Editing an antibody against a bacterial YdhG-like protein

Target, a bacterial YdhG-like domain-containing protein: MAAEKTIDAYILGLGDWRGEIVAALRHLIREAAPETRESIKWAQPVFESHGPFAYIKAFPRQVNFGFWRGADLDDPEGLLIGDGDRMRHVTITAPDQMRPDVFTAWVRQAVALNAAKGDPTRNR

Starting antibody Fv: VH: EVQLVESGAEVKKPGSSVKVSCKASGGSFDNKAVSWVRQAPGQGLEWMGGIYPIYGLANYAQKFQGRVTITADRSTSTVYMELSGLRSEDTAVYYCARRGTRKGVDGWALWGRGTLVTVSS VL: QSVLTQPPSASGTPGQRVTISCSGSSSNIGDYYVYWYQQLPGTAPKLLIYRDDQRPSGVPDRFSGSKSGTSASLAISGLRSEDEADYYCATYDDSLIQNVFGGGTKLTVL

Modelled complex:
Amino acid sequence: MAAEKTIDAYILGLGDWRGEIVAALRHLIREAAPETRESIKWAQPVFESHGPFAYIKAFPRQVNFGFWRGADLDDPEGLLIGDGDRMRHVTITAPDQMRPDVFTAWVRQAVALNAAKGDPTRNR
Amino acid sequence: EVQLVESGAEVKKPGSSVKVSCKASGGSFDNKAVSWVRQAPGQGLEWMGGIYPIYGLANYAQKFQGRVTITADRSTSTVYMELSGLRSEDTAVYYCARRGTRKGVDGWALWGRGTLVTVSS
Amino acid sequence: QSVLTQPPSASGTPGQRVTISCSGSSSNIGDYYVYWYQQLPGTAPKLLIYRDDQRPSGVPDRFSGSKSGTSASLAISGLRSEDEADYYCATYDDSLIQNVFGGGTKLTVL
């Protein structure tokens, strides 16, 4: 209840195209991983299954869709960016940059990785 | 091609409510946000609020907070705007708008024809 | 009274270039994309410019948008009588947490 209301407030605070993107990504994650817990952490939507696996962060001109184990995801097109050991994100600057099939596959992989390897914040 | 079809003109008494509908014809309204914009006679465009239909999440302009309710019925591809406590200054044309289907175009390319609501004693 | 300020009117003669300004702040134009809408008499608004300076297909290239700092501008070159309309800028405002329109500019073609 509090988590859904909190992400609802996050989406409502984006009264433009970014709100569409965040809502669509949330829907996609729920469809791909129905057991996912969602909350607001670090001022952004966070999605958890055996620890955090994905986040969404909206900025004035882009929305980042990120993964704690992003370095381990299958990304033959090279869409994921980032400098850290594991974390990667994709940057969405317009609604037509949504990649539902690709993003769905990443969500499923990220959840499976956490199930197999444990919480990424505890087991590097 | 998707068209936004609005309900017909209405004449209302002060203090009553009006509910205007906006139906996506020629397809579903899908998951695109729908905005409501009004225009009083001889005046400019005024954003009232919008809705993300997939979750029924609506936000409202501060001016209309507490008087406007925006809802969606996904089964009929219809969005509704209800304005309560009507006053004569609420006499306006009420438009629904959303982004079109063209790739990369995120402005509101798709508009209803407008619904005239007249508030008179 | 909008947070986006446009001149109430503008005019030109056929063939001239006319500009319409839209003045805002760091809470709107400074951070967020600007959109322009044309409204011909008795009709619904039509999207003219999106994302500061992009034209949808079907909008002539004599319409152009630009942005500098907290101000946006719509330019119409080769002015024609059919350009006589009201023009609105629009953007998101993060202080109000809402979309906003400018007050509109009535363009008269003399």

The target site runs along helical stretches from D8 to R30, with a short loop at L14 and G15, and takes in P60, R61 and T93 to D96. All structures and binding effects here are computed, not measured, and may be mistaken.

Antibody residues are marked heavy-chain or light-chain and numbered sequentially along each chain. Each variant is built on and compared with the best design so far, the incumbent.

Problem: Would the heavy-chain K32Y variant be predicted to bind less well than the incumbent?

Solution: Yes, far less well. The CDR-H1 lysine only grazes target E20, and with tyrosine no reliable pose emerges. Losing a positive charge near an acid might matter, but so faint a contact explains little.

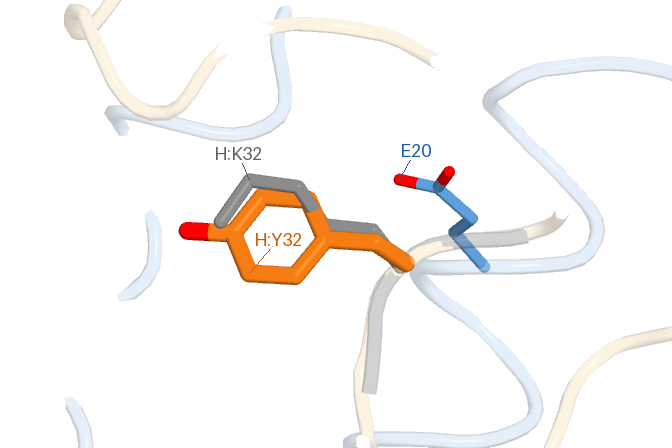
Heavy-chain K32Y near target E20, laid onto the earlier pose, with the old side chain gray, the new one orange and target residues blue. Only one of the repeated predictions is pictured each time, with dashes for its possible hydrogen bonds; the discussion ignores those that don't recur across predictions.

Problem: Do light-chain Y32A and Y35I reduce predicted affinity?

Solution: Yes, sharply. In CDR-L1, Y32 rests against target R18 and P60, while Y35 brushes target W17. Both rings go, and the variant cannot be placed confidently. Neither edit can be blamed alone.

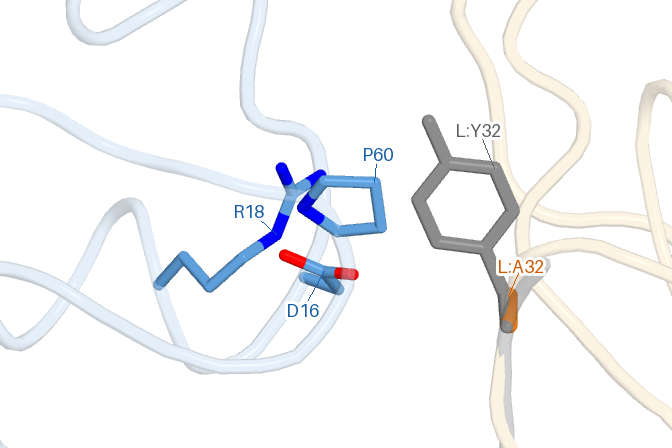
Light-chain Y32A, laid onto the earlier pose, with target D16, R18 and P60.

Problem: How is the computed thermodynamic favourability of binding affected by heavy-chain L57M?

Solution: It falls steeply. This CDR-H2 leucine nestles against target D8, I11 and L12, whereas methionine yields no dependable pose. Both are hydrophobic, so leucine's compact, branched shape may be what matters.

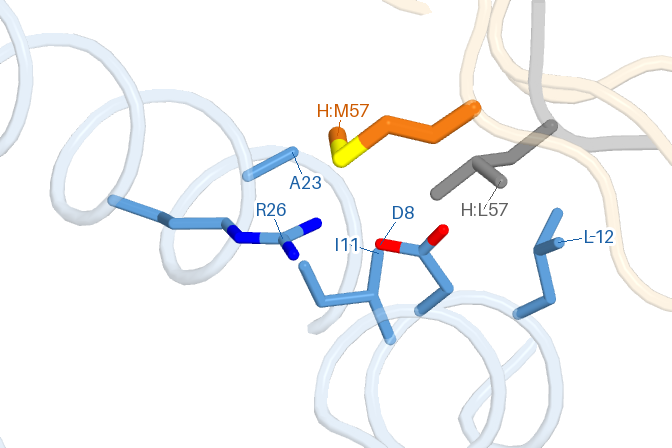
Heavy-chain L57M with target D8, I11, L12, A23 and R26.

Problem: How's predicted binding affected by heavy-chain Y52D and R99E?

Solution: Very negatively. Y52 in CDR-H2 lies against target I11, G19 and E20 and hydrogen-bonds to the backbone of L14 and D16. R99 in CDR-H3 salt-bridges target E20 and touches P95. The variant has no convincing pose, plausibly because it brings two acids toward E20.

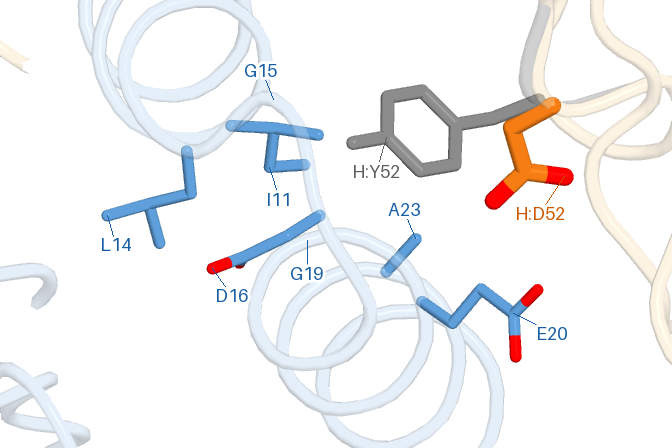
Heavy-chain Y52D, laid onto the earlier pose, with target residues including I11, D16 and E20.

Problem: Would the variant with heavy-chain Y52F and light-chain Y32P be expected to bind less well?

Solution: No, about as well. Phenylalanine loses the hydroxyl's hydrogen bonds but keeps the ring against target I11, G19 and E20, adding G15. Proline gives up target R18 and P60. New contacts may compensate: light-chain D94 salt-bridges target R18, light-chain Y33 reaches W17, and light-chain Y92 bonds to the G15 backbone. The incumbent stays.

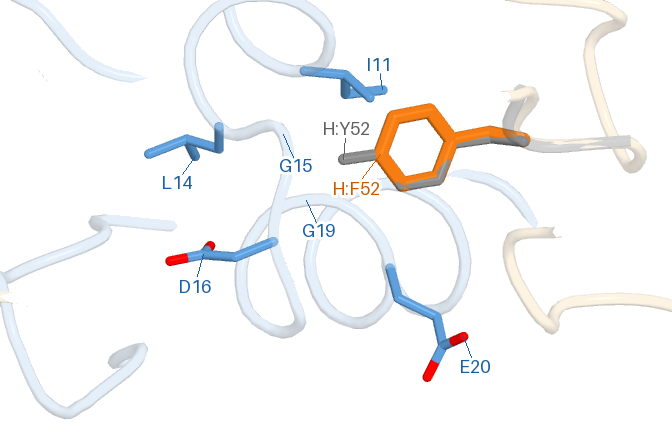
Heavy-chain Y52F with target I11, L14, G15, D16, G19 and E20.

Problem: Does light-chain Y92S reduce predicted affinity?

Solution: Yes, greatly. The CDR-L3 tyrosine covers target G15 and hydrogen-bonds to the G13 backbone. With serine the pose becomes uncertain, perhaps because it is too short to cover this loop.

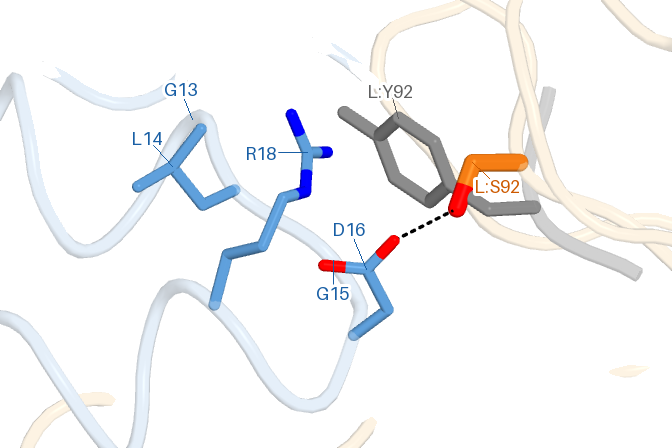
Light-chain Y92S with target G13 to D16 and R18.

Problem: How is the computed favourability of binding affected by heavy-chain N31F and light-chain I97N?

Solution: It rises greatly, and this variant becomes the incumbent. In CDR-H1, an asparagine with no lasting contact gives way to a ring against target A24 and H27. In CDR-L3, N97 keeps isoleucine's contact with target G13 and adds a hydrogen bond to the L12 backbone. Either could contribute.

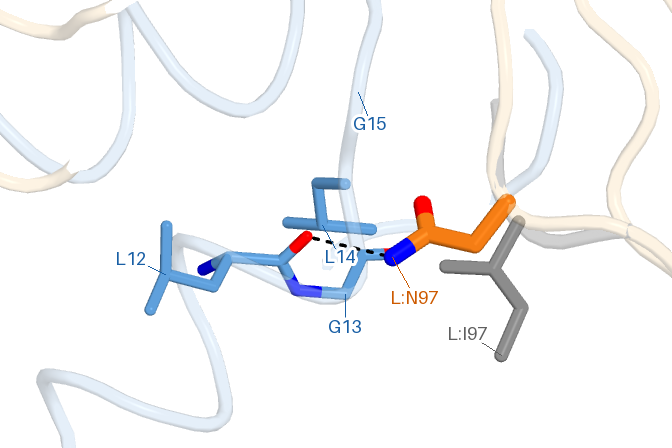
Light-chain I97N with target L12 to G15.

Problem: How's predicted binding affected by light-chain G30N?

Solution: It isn't, really. The CDR-L1 glycine makes no consistent contact and asparagine only skims target R61, so the incumbent stands.

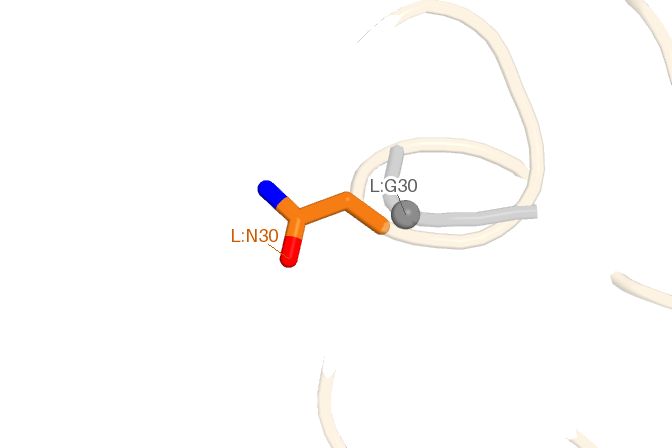
Light-chain G30N, with no target residue close enough to draw.

Problem: Would the light-chain G30S and Y92M variant be predicted to bind less well?

Solution: No, about as well, and it is not kept. Serine hardly reaches target R61. Methionine trades tyrosine's G13 hydrogen bond and D16 contact for packing along target L14, still covering G15. Heavy-chain Y52 loses its bond to target L14, while light-chain Y32 gains contact with R18.

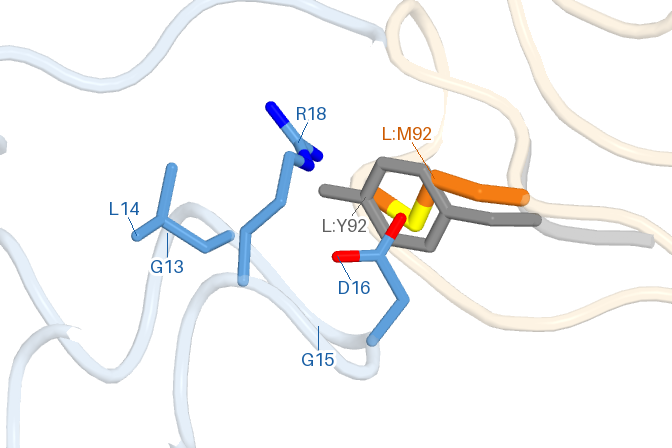
Light-chain Y92M with target G13 to D16 and R18.

Problem: Does heavy-chain L57H reduce predicted affinity?

Solution: Yes, substantially. Histidine still touches target D8 and L12, and even hydrogen-bonds to D8, but loses I11. An exposed polar bond seems a poor exchange for leucine's hydrophobic fit.

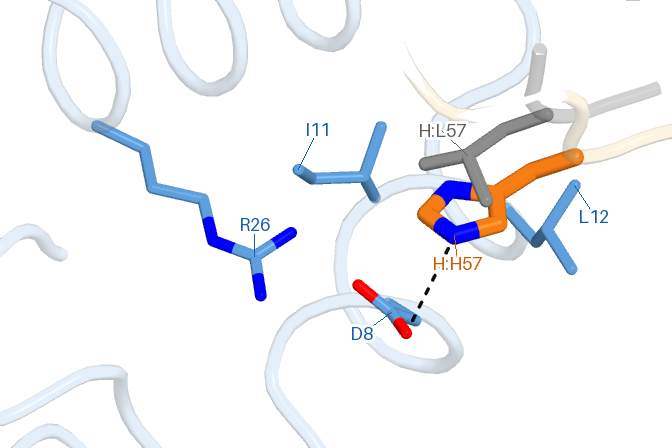
Heavy-chain L57H with target D8, I11, L12 and R26.

Problem: How is the computed favourability of binding affected by heavy-chain F31S and L57S?

Solution: It drops a long way. S31 abandons target A24 and H27 and merely grazes E20, while S57 lets go of D8 and I11, keeping L12. Heavy-chain Y55 picks up target I11, but that apparently cannot replace the lost packing.

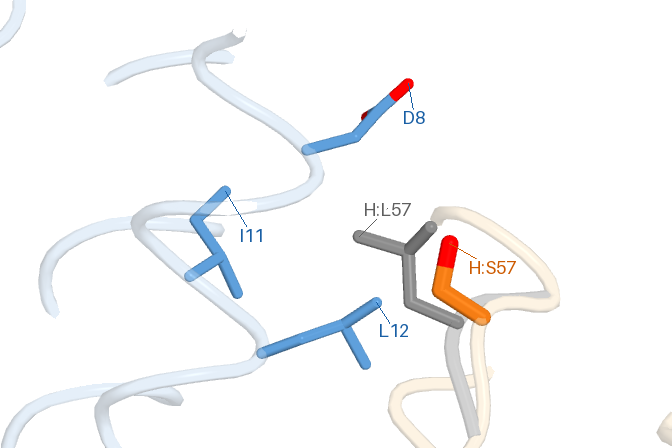
Heavy-chain L57S with target D8, I11 and L12.

Problem: How's predicted binding affected by heavy-chain A58P and light-chain Y92N?

Solution: Hardly at all, so the incumbent stays. Either residue at this CDR-H2 position only brushes target L12. Asparagine gives up tyrosine's contacts with target G13, G15 and D16 but bonds to the L14 backbone, which may help it fare better than serine did in the starting design. Neighbouring contacts shift both ways.

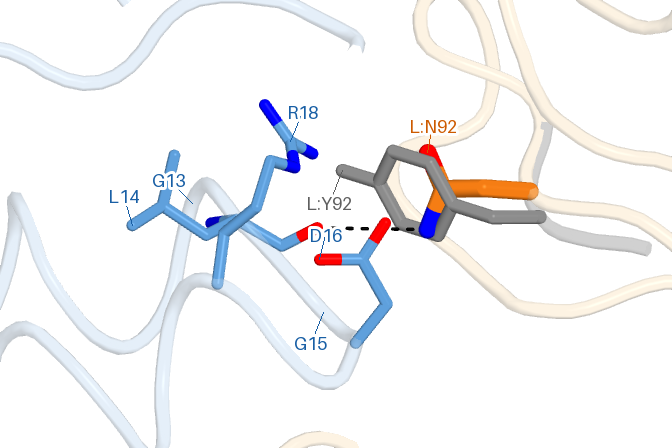
Light-chain Y92N with target G13 to D16 and R18.

Problem: Would the heavy-chain F31S variant be expected to bind less well?

Solution: Yes, less well. Serine again leaves target A24 and H27, barely reaching E20. This isolates the ring's value, and the steeper fall alongside heavy-chain L57S suggests that edit carries its own cost.

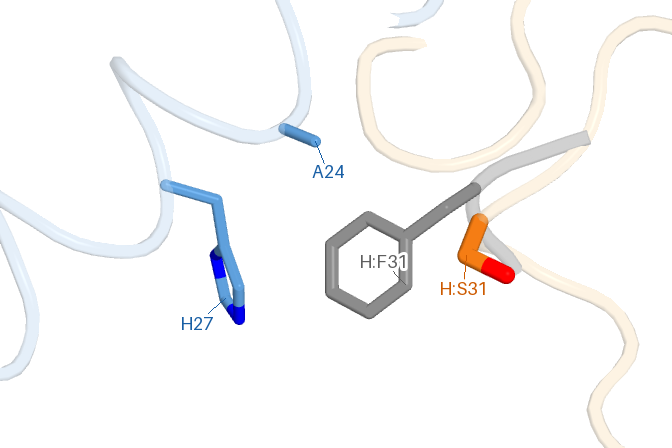
Heavy-chain F31S with target A24 and H27.

Problem: Does light-chain Y92W reduce predicted affinity?

Solution: No, it raises it, giving a new incumbent. Tryptophan forfeits the G13 hydrogen bond and D16 contact but spreads across target G13, L14 and G15. Glycines leave the backbone exposed, which probably suits a broad, flat ring. Among other shifts, heavy-chain Y52 gains target L12 and moves a hydrogen bond from L14 to G15.

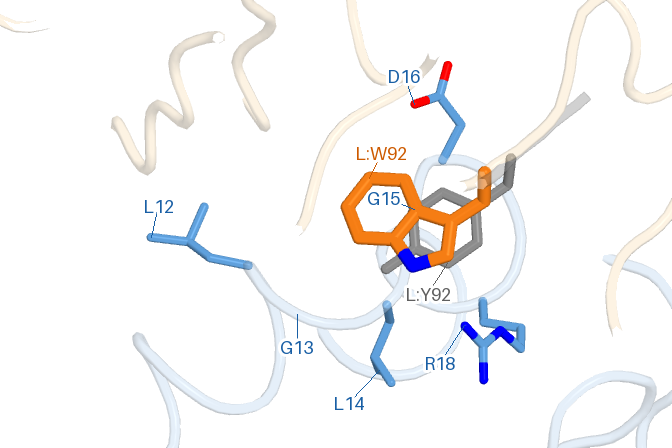
Light-chain Y92W with target L12 to D16 and R18.

Problem: How is the computed favourability of binding affected by heavy-chain K32Y and K103G?

Solution: It goes up, and both edits enter the incumbent. In CDR-H3, lysine's packing against target D96 becomes a backbone-to-backbone hydrogen bond, perhaps helped by glycine's flexibility. Heavy-chain Y52 regains its bond to target L14. Y32, like the lysine before it, only skims target E20. The contacts don't explain why K32Y is tolerated now but not earlier, and neither edit earns sole credit.

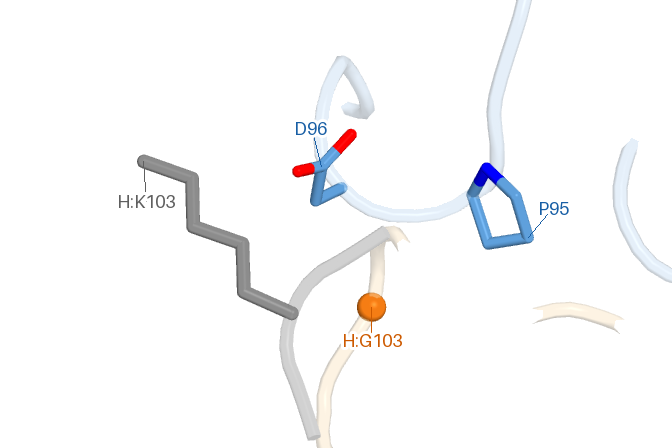
Heavy-chain K103G with target P95 and D96.

Problem: How's predicted binding affected by heavy-chain D106V and light-chain N99W?

Solution: Negatively. Valine in CDR-H3 keeps aspartate's contacts with target W17 and P95. In CDR-L3, tryptophan replaces asparagine's hydrogen bond to target D16 with packing and a bond to the G15 backbone. Heavy-chain A33, Y52 and I54 each lose a contact, so the bulkier ring may disturb the fit, though the edits are not separated.

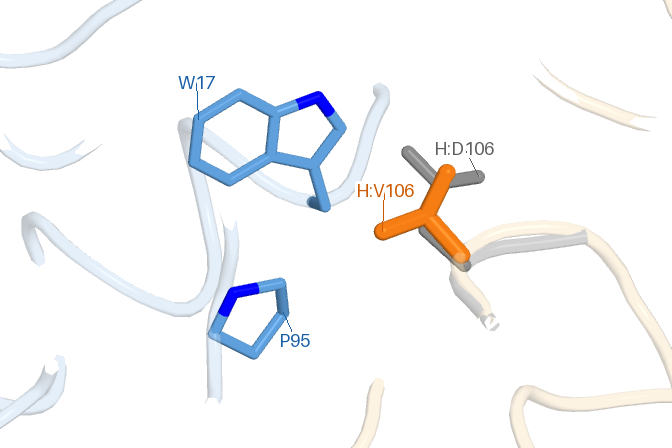
Heavy-chain D106V with target W17 and P95.

The best design carries heavy-chain N31F, K32Y and K103G with light-chain Y92W and I97N. It has a confidently modelled interface and is predicted to bind far better than the start.

Final design: VH: EVQLVESGAEVKKPGSSVKVSCKASGGSFDFYAVSWVRQAPGQGLEWMGGIYPIYGLANYAQKFQGRVTITADRSTSTVYMELSGLRSEDTAVYYCARRGTRGGVDGWALWGRGTLVTVSS VL: QSVLTQPPSASGTPGQRVTISCSGSSSNIGDYYVYWYQQLPGTAPKLLIYRDDQRPSGVPDRFSGSKSGTSASLAISGLRSEDEADYYCATWDDSLNQNVFGGGTKLTVL

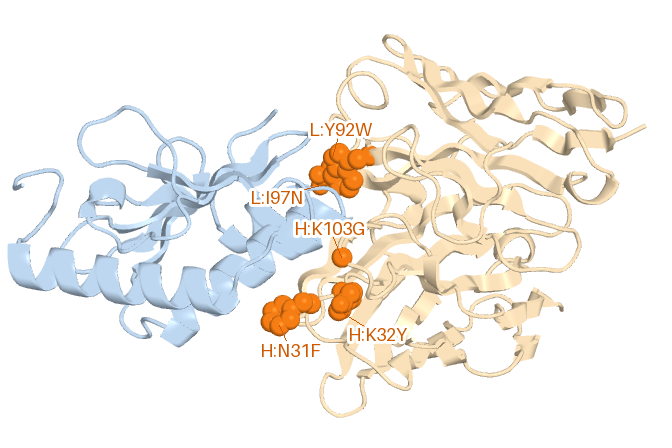
The final complex, target pale blue and binder pale orange, with side chains that differ from the start as orange spheres.

For this target, the predictions favor close packing along the helices and their connecting loop: phenylalanine at heavy-chain 31 against A24 and H27, leucine at heavy-chain 57 against I11 and L12, and tryptophan at light-chain 92 over G13 to G15. Heavy-chain 52 appears to need its ring more than its hydroxyl.

The favored design also pairs heavy-chain R99 with target E20 and light-chain N99 with D16, and heavy-chain G103 meets the D96 backbone, though none is tested alone. Light-chain 30 seems tolerant. The predictions argue against replacing heavy-chain L57, even with methionine, against serine at heavy-chain 31 or light-chain 92, and against placing acids at both heavy-chain 52 and 99, facing target E20.